# Side-chain swaps in a minibinder against biotin carboxyl carrier protein

The target is the biotin carboxyl carrier protein of bacterial acetyl-CoA carboxylase.

Target sequence: MTFKEIQDLIKLMDKSNLSEFSFKTETYEVKIKGPRSYAPTMLTTAVPSMPVAMPTQAAVTAQTSSAQEGPRAEDAAPKAAAEKLIEIKSPMVGTFYRSSAPDKPAFVSVGDSVQKGSVVCIIEAMKLFNEIESEFAGKIVKVLVEDASPVEYDQVLFLVEP

Starting binder sequence: SRAAIMRALRQLRMGVLMHIREEGLPEEDEDRIMGIVDEAIGSPSYSAQIRLVEELLRRYGHKLSPSDRRRAREVIARIRRAQ

Modelled complex:
């Protein structure tokens, strides 16, 4: 395998959606990881929440062992999301847009009522605009994502009060 | 800030793409115009971003909507203020 072929693979991976590539032969092994391959690390430790605050509060104790069940803190959850609110989640990875064009008003705003099948946003991937429809009727309580921001699969976009 | 610049670039991208498709511009024009916009979004350098958006306006401004041209100028201004 030539150096040129390796460079071509890196370029292909950079242009494609691949987050990880591995290739192994009898004489050598090549493994290439893209930035997306550690998305869980960023989401679970840095952004979501609690990477530094939890472990540093004096007692670096059970944070690892109990991180699963107890810490979900479902009790204090603003449950604003949990009580009667329904989450509209992104069905795909892409860029979130609140309107069909930058100059147009958003499909929905906080306080707007939506019906089942109402378009609430667009998720754009690879120049394809995917209109996301509400699966529920109700009132938009909160918009959790800024316009023109990247979103991930199952990322919560809206909170709806039925 | 950098987050605001990136949002403005993505909004520009959306407007430009929608306009190109509404006008039915040739695929070659879409590829070239969107290539410049996407390169600006992927650029780590403010100076490269400014050059790319200025090139967009200079070479393809006549193919952009008035709104898109305003957006592009706003992006340039935001980047210059952030430097």
């Amino acid at each position: 395998m030539t150096f040129k072929e390796i460079q071509d693979l890196i370029k292909l991976m950079d242009k494609s959606n691949l987050s990880e590539f591995s290739f192994k032969t009898e004489t050598y092994e090549v493994k290439i990881k893209g930035p997306r391959s550690y998305a869980p690390t960023m989401l679970t430790t840095a952004v979501p929440s609690m990477p530094v605050a939890m472990p540093t509060q004096a007692a670096v104790t059970a944070q690892t062992s109990s991180a699963q069940e107890g810490p979900r803190a479902e009790d204090a959850a603003p449950k604003a999301a949990a009580e009667k609110l329904i989450e509209i989640k992104s069905p795909m990875v892409g860029t979130f847009y609140r309107s069909s064009a930058p100059d147009k008003p958003a499909f929905v705003s906080v306080g707007d009522s939506v019906q089942k099948g109402s378009v609430v946003c667009i998720i754009e991937a690879m120049k394809l605009f995917n209109e996301i429809e509400s699966e529920f009727a109700g009132k938009i309580v909160k918009v959790l994502v800024e316009d023109a921001s990247p979103v991930e699969y199952d990322q919560v976009l809206f909170l709806v009060e039925p | 800030s950098r987050a605001a610049i990136m949002r403005a670039l993505r909004q520009l991208r959306m407007g430009v793409l929608m306009h190109i498709r509404e006008e039915g511009l040739p695929e070659e024009d879409e590829d070239r115009i969107m290539g410049i916009v996407d390169e600006a979004i992927g650029s780590p350098s403010y100076s490269a971003q400014i050059r790319l958006v200025e090139e967009l306006l200079r070479r393809y401004g006549h193919k952009l909507s008035p709104s898109d041209r305003r957006r592009a100028r706003e992006v340039i201004a935001r980047i210059r203020r952030a430097q």

All structures and effects described here come from comparing predicted complexes, and none is measured.

## 1. L17P

Given L17P in helix 1 of the binder, the model expects weaker binding than for the starting sequence, which remains the working design. Proline generally disrupts helices, but neither binder is placed reliably on the target, so contacts cannot explain the result.

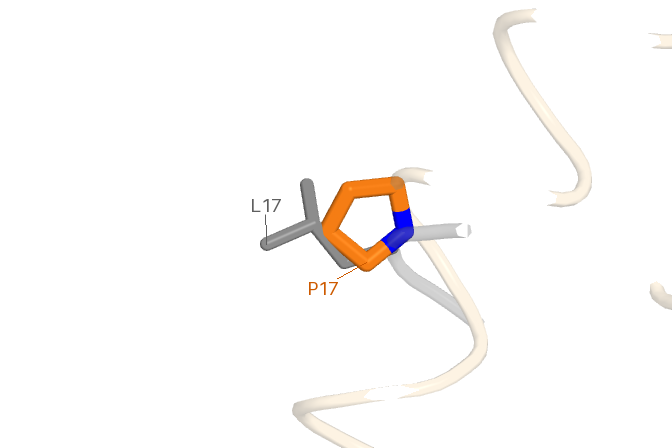
L17P, with the old binder laid onto the new pose, the old side chain gray and the new one orange; target residues, blue in close-ups, are too distant to be drawn. These views use one predicted model apiece and draw its polar contacts as dashes; the text goes by what most predictions agree on, which may be fewer bonds.

## 2. Q11E

Carrying Q11E in helix 1, the predicted complex appears less stable than that of the working design. The swap turns a neutral amide into a negative carboxylate. With the pose uncertain before and after, the loss cannot be traced to a particular target residue.

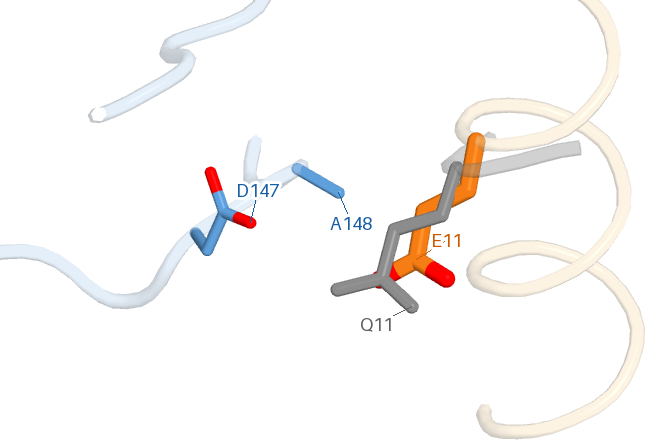
Q11E, shown with target residues D147 and A148.

## 3. L17Q

The prediction for L17Q is a setback, and leucine stays. A polar side chain replaces a hydrophobic one on helix 1, but there is still no dependable pose to show why this matters.

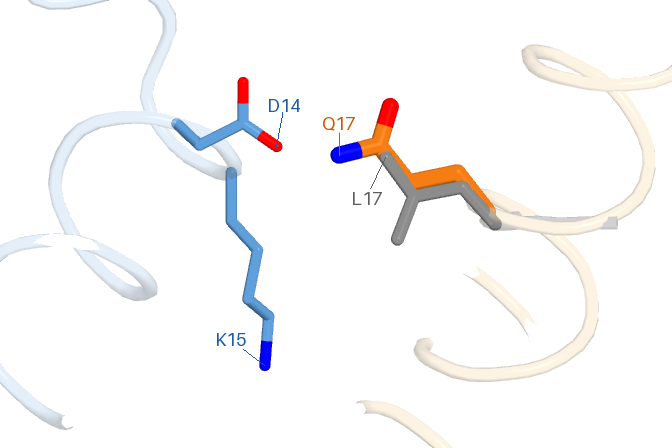
L17Q with target D14 and K15, the old binder superimposed on the new pose.

## 4. R13F and R71W

Given R13F in helix 1 and R71W in helix 4, binding is expected to diminish. Two positive charges give way to bulky aromatic rings, and the binder's placement remains unresolved. The effects of the two swaps cannot be separated, and neither is kept.

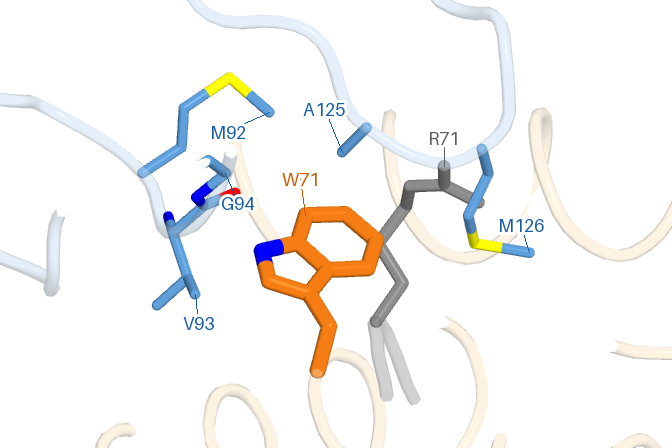
R71W with target M92, V93, G94, A125 and M126, the old binder overlaid on the new pose.

## 5. Q11R and L25Y

With Q11R and L25Y, the modelled complex appears far more stable, and this variant becomes the working design. The binder now adopts a well-defined pose, in which R11 on helix 1 forms a salt bridge with target D147. Y25, in a binder loop, makes no consistent contact with the target. Charge pairing is a plausible source of the gain and would fit the poorer result with glutamate at position 11, but neither swap is tested alone.

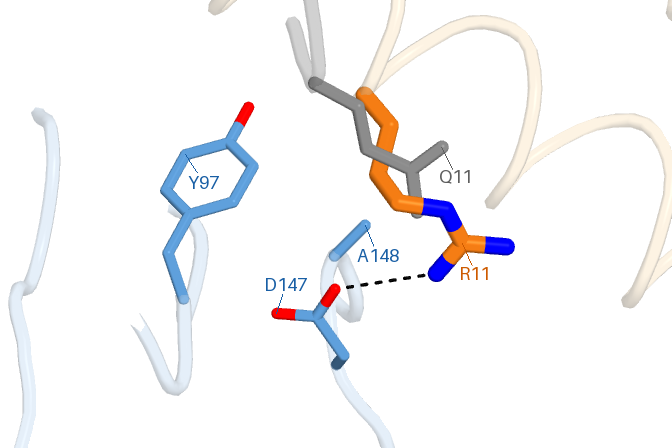
Q11R, shown with target Y97, D147 and A148.

## 6. R7H and R71Y

For R7H with R71Y, the computed outcome is a large setback. In the working design, R7 on helix 1 lies against target E146 and A148 and forms a salt bridge with E146. R71 on helix 4 rests on target P102 and pairs with D103. The variant no longer docks reliably, perhaps because it gives up two charge pairs at once, though each swap's share is unknown.

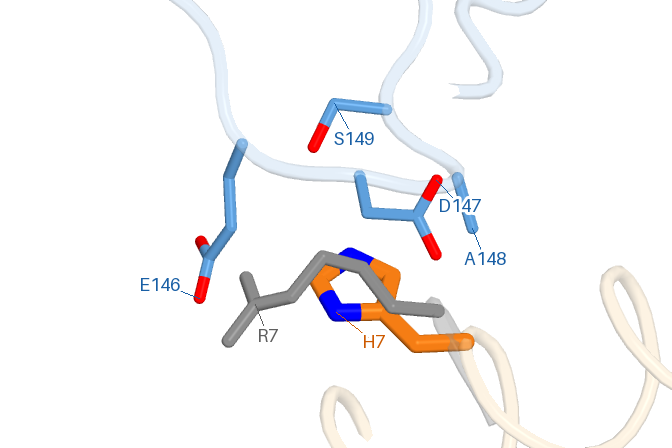
R7H, shown with target E146, D147, A148 and S149.

## 7. M6A

Given M6A in helix 1, the model expects improved binding, and the swap is carried forward. Neither methionine nor alanine touches the target consistently here, so the contacts do not account for the gain. Alanine's strong preference for helices may help indirectly.

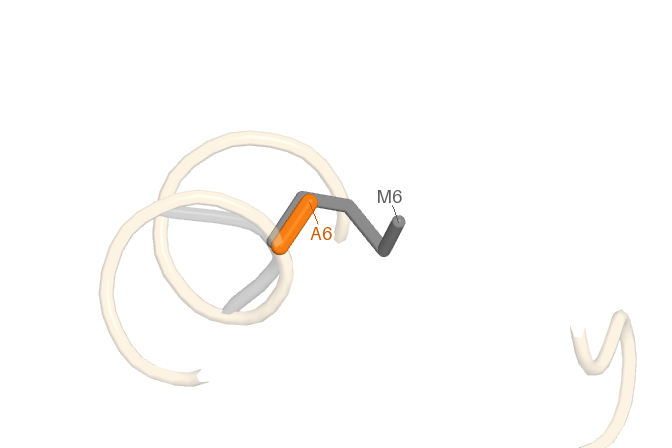
M6A, with no target residue near enough to be drawn.

## 8. M18L

Carrying M18L, the predicted complex appears more stable, and the swap joins the working design. Both side chains reach from helix 1 to target A101 and F129. Leucine is less flexible and may settle on this hydrophobic patch at a lower entropic cost. Elsewhere, binder R10 gains a contact with target P150.

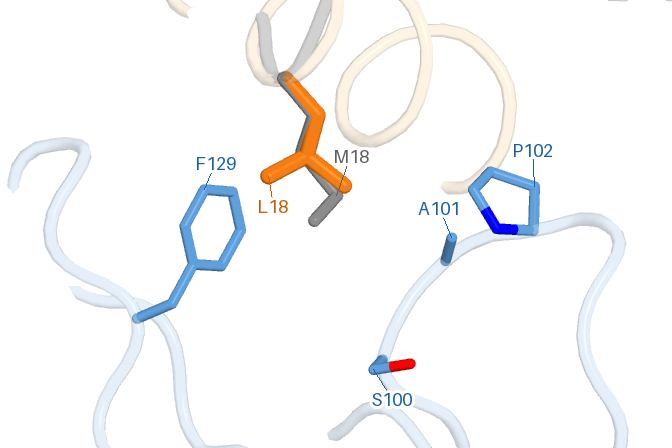
M18L, shown with target S100, A101, P102 and F129.

## 9. M14L

M14L amounts to a large predicted setback. From the middle of helix 1, M14 nestles among target Y97, S100, A101, P102 and F129. Leucine loses S100 while keeping the others. Its shorter, branched side chain may fill this site poorly, so the same swap that helps at position 18 is rejected here.

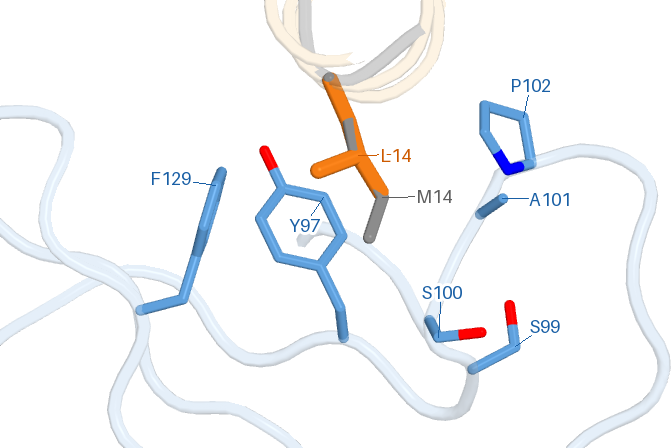
M14L with target Y97, S99 to P102 and F129, the old binder laid onto the new pose.

## 10. R7E

Given R7E in helix 1, the model expects much weaker binding. Arginine's salt bridge with target E146 and its packing against E146 and A148 disappear, and the new carboxylate sits close to that of E146. Attraction has probably turned into repulsion, and R7 is retained.

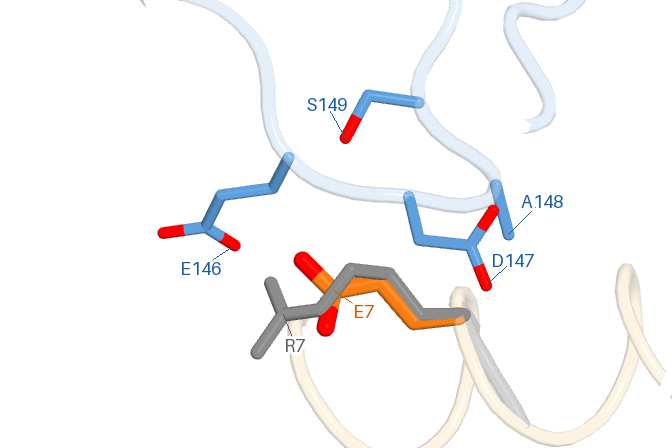
R7E with target E146 to S149, the old binder superimposed on the new pose.

## 11. R13Q and R21T

With R13Q and R21T, both in helix 1, the modelled complex appears far less stable. In the working design, R13 pairs with target E124, while R21 lies along target K127 and hydrogen bonds to its backbone. With shorter, neutral replacements, the binder has no trustworthy placement. Lost charge or reach at either position could be responsible.

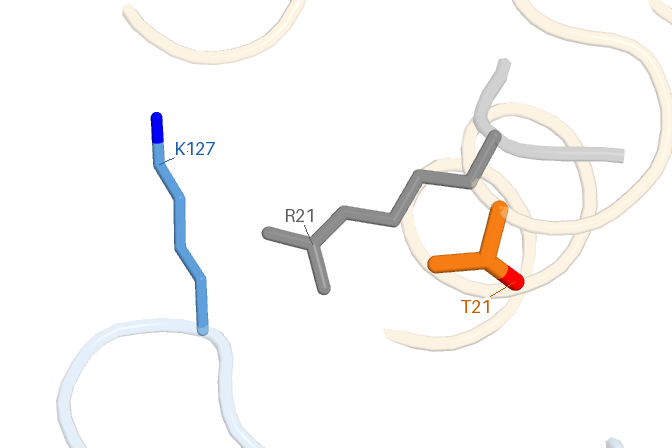
R21T with target K127, the variant laid onto the earlier design's pose.

## 12. S67Y

The prediction for S67Y in helix 4 is a setback. Serine hydrogen bonds to target D103, whereas tyrosine bonds to the backbone of P102 and presses against P102 and D103. Binder R71 meanwhile loses its P102 contact and its salt bridge with D103, and binder R10 loses target P150. The large ring seems to displace interactions worth more than those it adds.

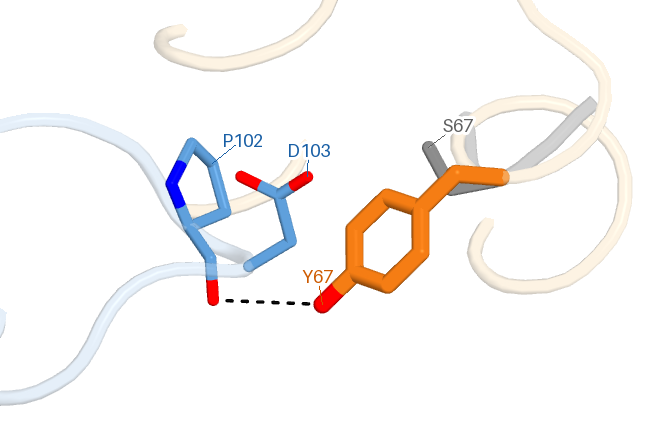
S67Y, shown with target P102 and D103.

## 13. R70Y

Given R70Y in helix 4, binding is expected to weaken, so arginine stays. Neither side chain has a lasting contact with the target. The contact between binder R10 and target P150 is lost, which suggests an indirect effect but leaves its cause unclear.

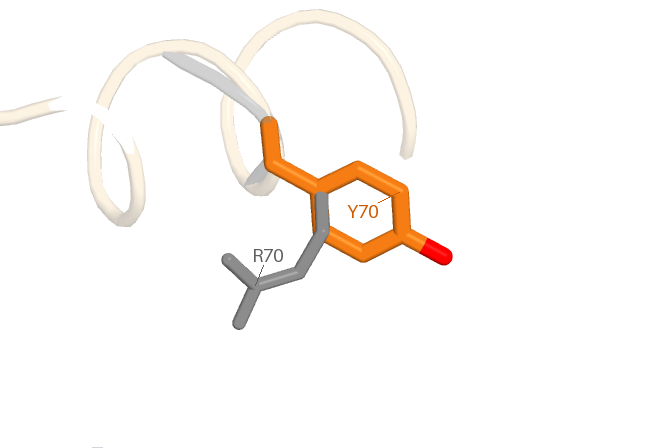
R70Y, with the old binder overlaid on the new pose and no target residue within drawing distance.

## 14. G35D

Carrying G35D in helix 2, the predicted complex appears about as stable as that of the working design. Neither glycine nor aspartate steadily engages the target, which probably explains why the added charge is tolerated. The swap is not adopted.

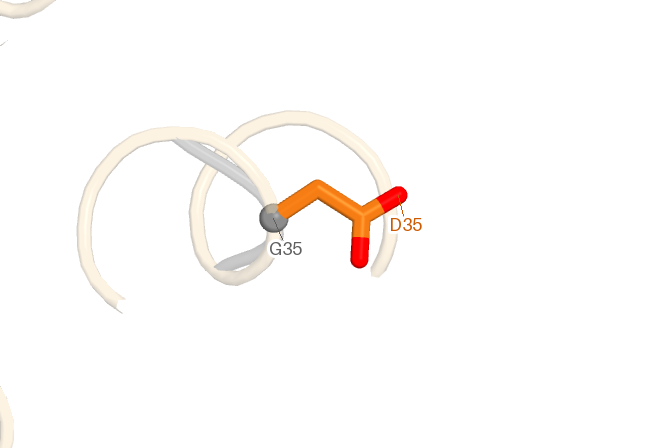
G35D, with no target residue close enough to show.

## 15. M34L

M34L in helix 2 is computed to be a neutral change, and the working design keeps methionine. Both residues lean against target K127. The hydrocarbon stem of that lysine may accept either hydrophobic partner about equally well.

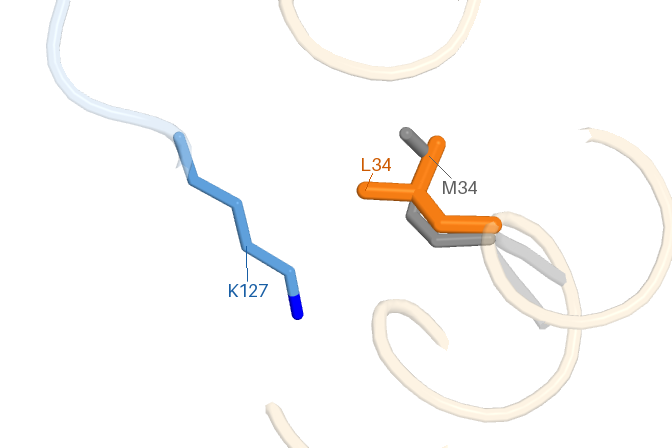
M34L, shown with target K127.

## 16. R7K

Given R7K, the model expects greatly diminished binding. Lysine keeps the positive charge on helix 1, but it touches target D147 instead of E146 and A148 and forms no salt bridge. Binder R10 also loses target P150. Together with R7E, this suggests that the position needs arginine's reach and broad guanidinium group as well as its charge.

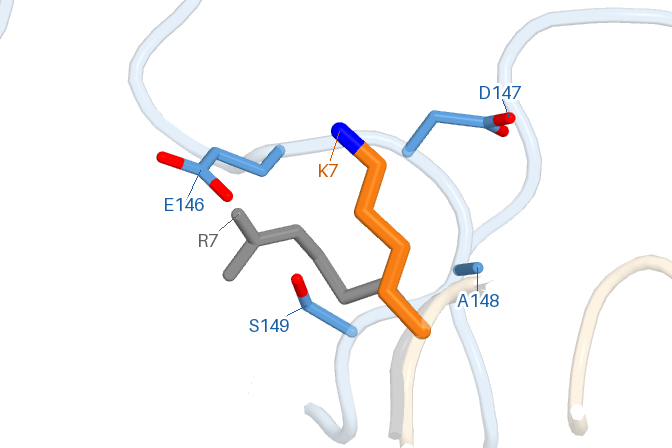
R7K, shown with target E146, D147, A148 and S149.

## 17. M14Y

With M14Y in helix 1, the modelled complex appears about as stable as before, and methionine is retained. Tyrosine preserves the contacts with target Y97, S100, A101, P102 and F129 and adds hydrogen bonds to the backbone of S99 and S100. These bonds may only repay the cost of removing water from the hydroxyl group. The contrast with leucine suggests that reaching across the site to S100 matters.

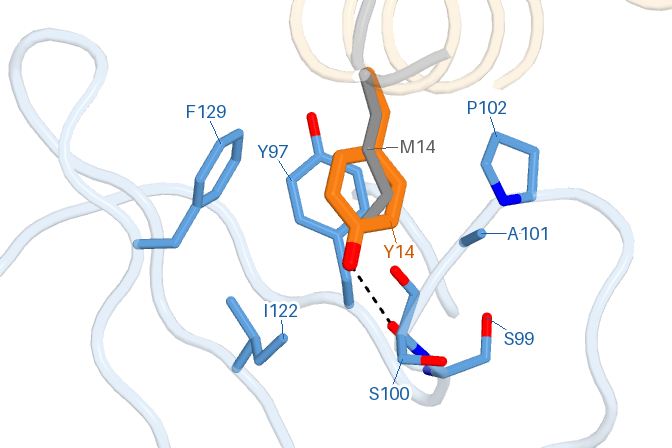
M14Y, shown with target Y97, S99 to P102, I122 and F129.

## 18. R10W and R71K

R10W with R71K is a large predicted setback, and neither swap is kept. On helix 1, R10 hydrogen bonds to the backbone of target A148 and lies against A148 and P150. Tryptophan trades these contacts for target T95, while the binder's backbone bond to target Y97 survives. On helix 4, K71 keeps the salt bridge with target D103 but loses P102. The pose also shifts, and the loss cannot be assigned to one swap.

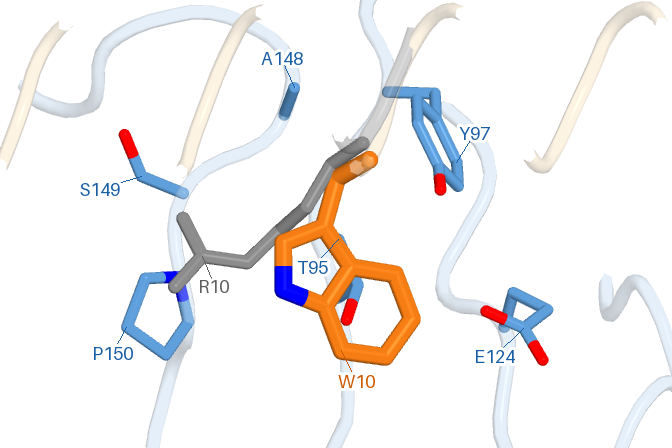
R10W, shown with target T95, Y97, E124 and A148 to P150.

## The final design and the target's preferences

The best design overall carries M6A, Q11R, M18L and L25Y. It has a confidently modelled interface and is predicted to bind far better than the starting binder.

Final binder sequence: SRAAIARALRRLRMGVLLHIREEGYPEEDEDRIMGIVDEAIGSPSYSAQIRLVEELLRRYGHKLSPSDRRRAREVIARIRRAQ

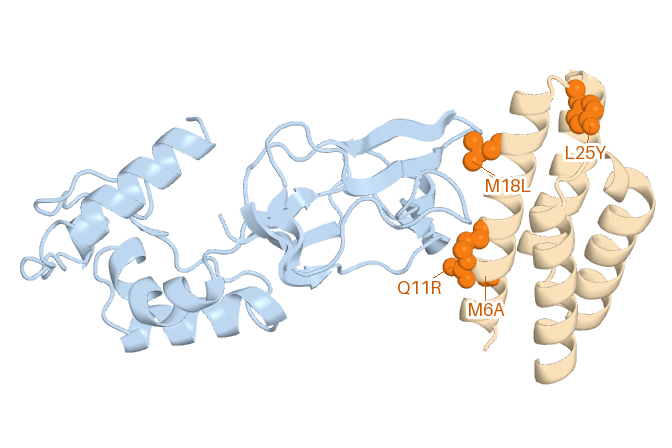
The whole final complex, with the target pale blue, the binder pale orange and the side chains that differ from the start as orange spheres.

The predictions favor a first helix with a hydrophobic center flanked by arginines. Binder M14, L17 and L18 gather around target F129, with M14 also spanning Y97 and the loop from S100 to P102. Position 14 suits a long side chain such as methionine or tyrosine, while position 18 prefers leucine to methionine.

Around that center, binder R7, R11 and R13 pair with target E146, D147 and E124, and binder R10 and R21 bond to the target backbone at A148 and K127. The case for arginine is clearest at position 7, since the others are introduced or removed only in paired swaps. On helix 4, a small polar residue at 67 and arginine at 71 share target D103. Helix 2 meets target K127 with methionine or leucine at 34 and with salt bridges from E30 and D31, whose importance is untested.

The predictions disfavor glutamate or lysine at 7, glutamate at 11, leucine at 14, proline or glutamine at 17, and tyrosine at 67 or 70, as well as every tested removal of two interface arginines together. Even a conservative swap is expected to be costly when it gives up the reach or shape that a contact needs.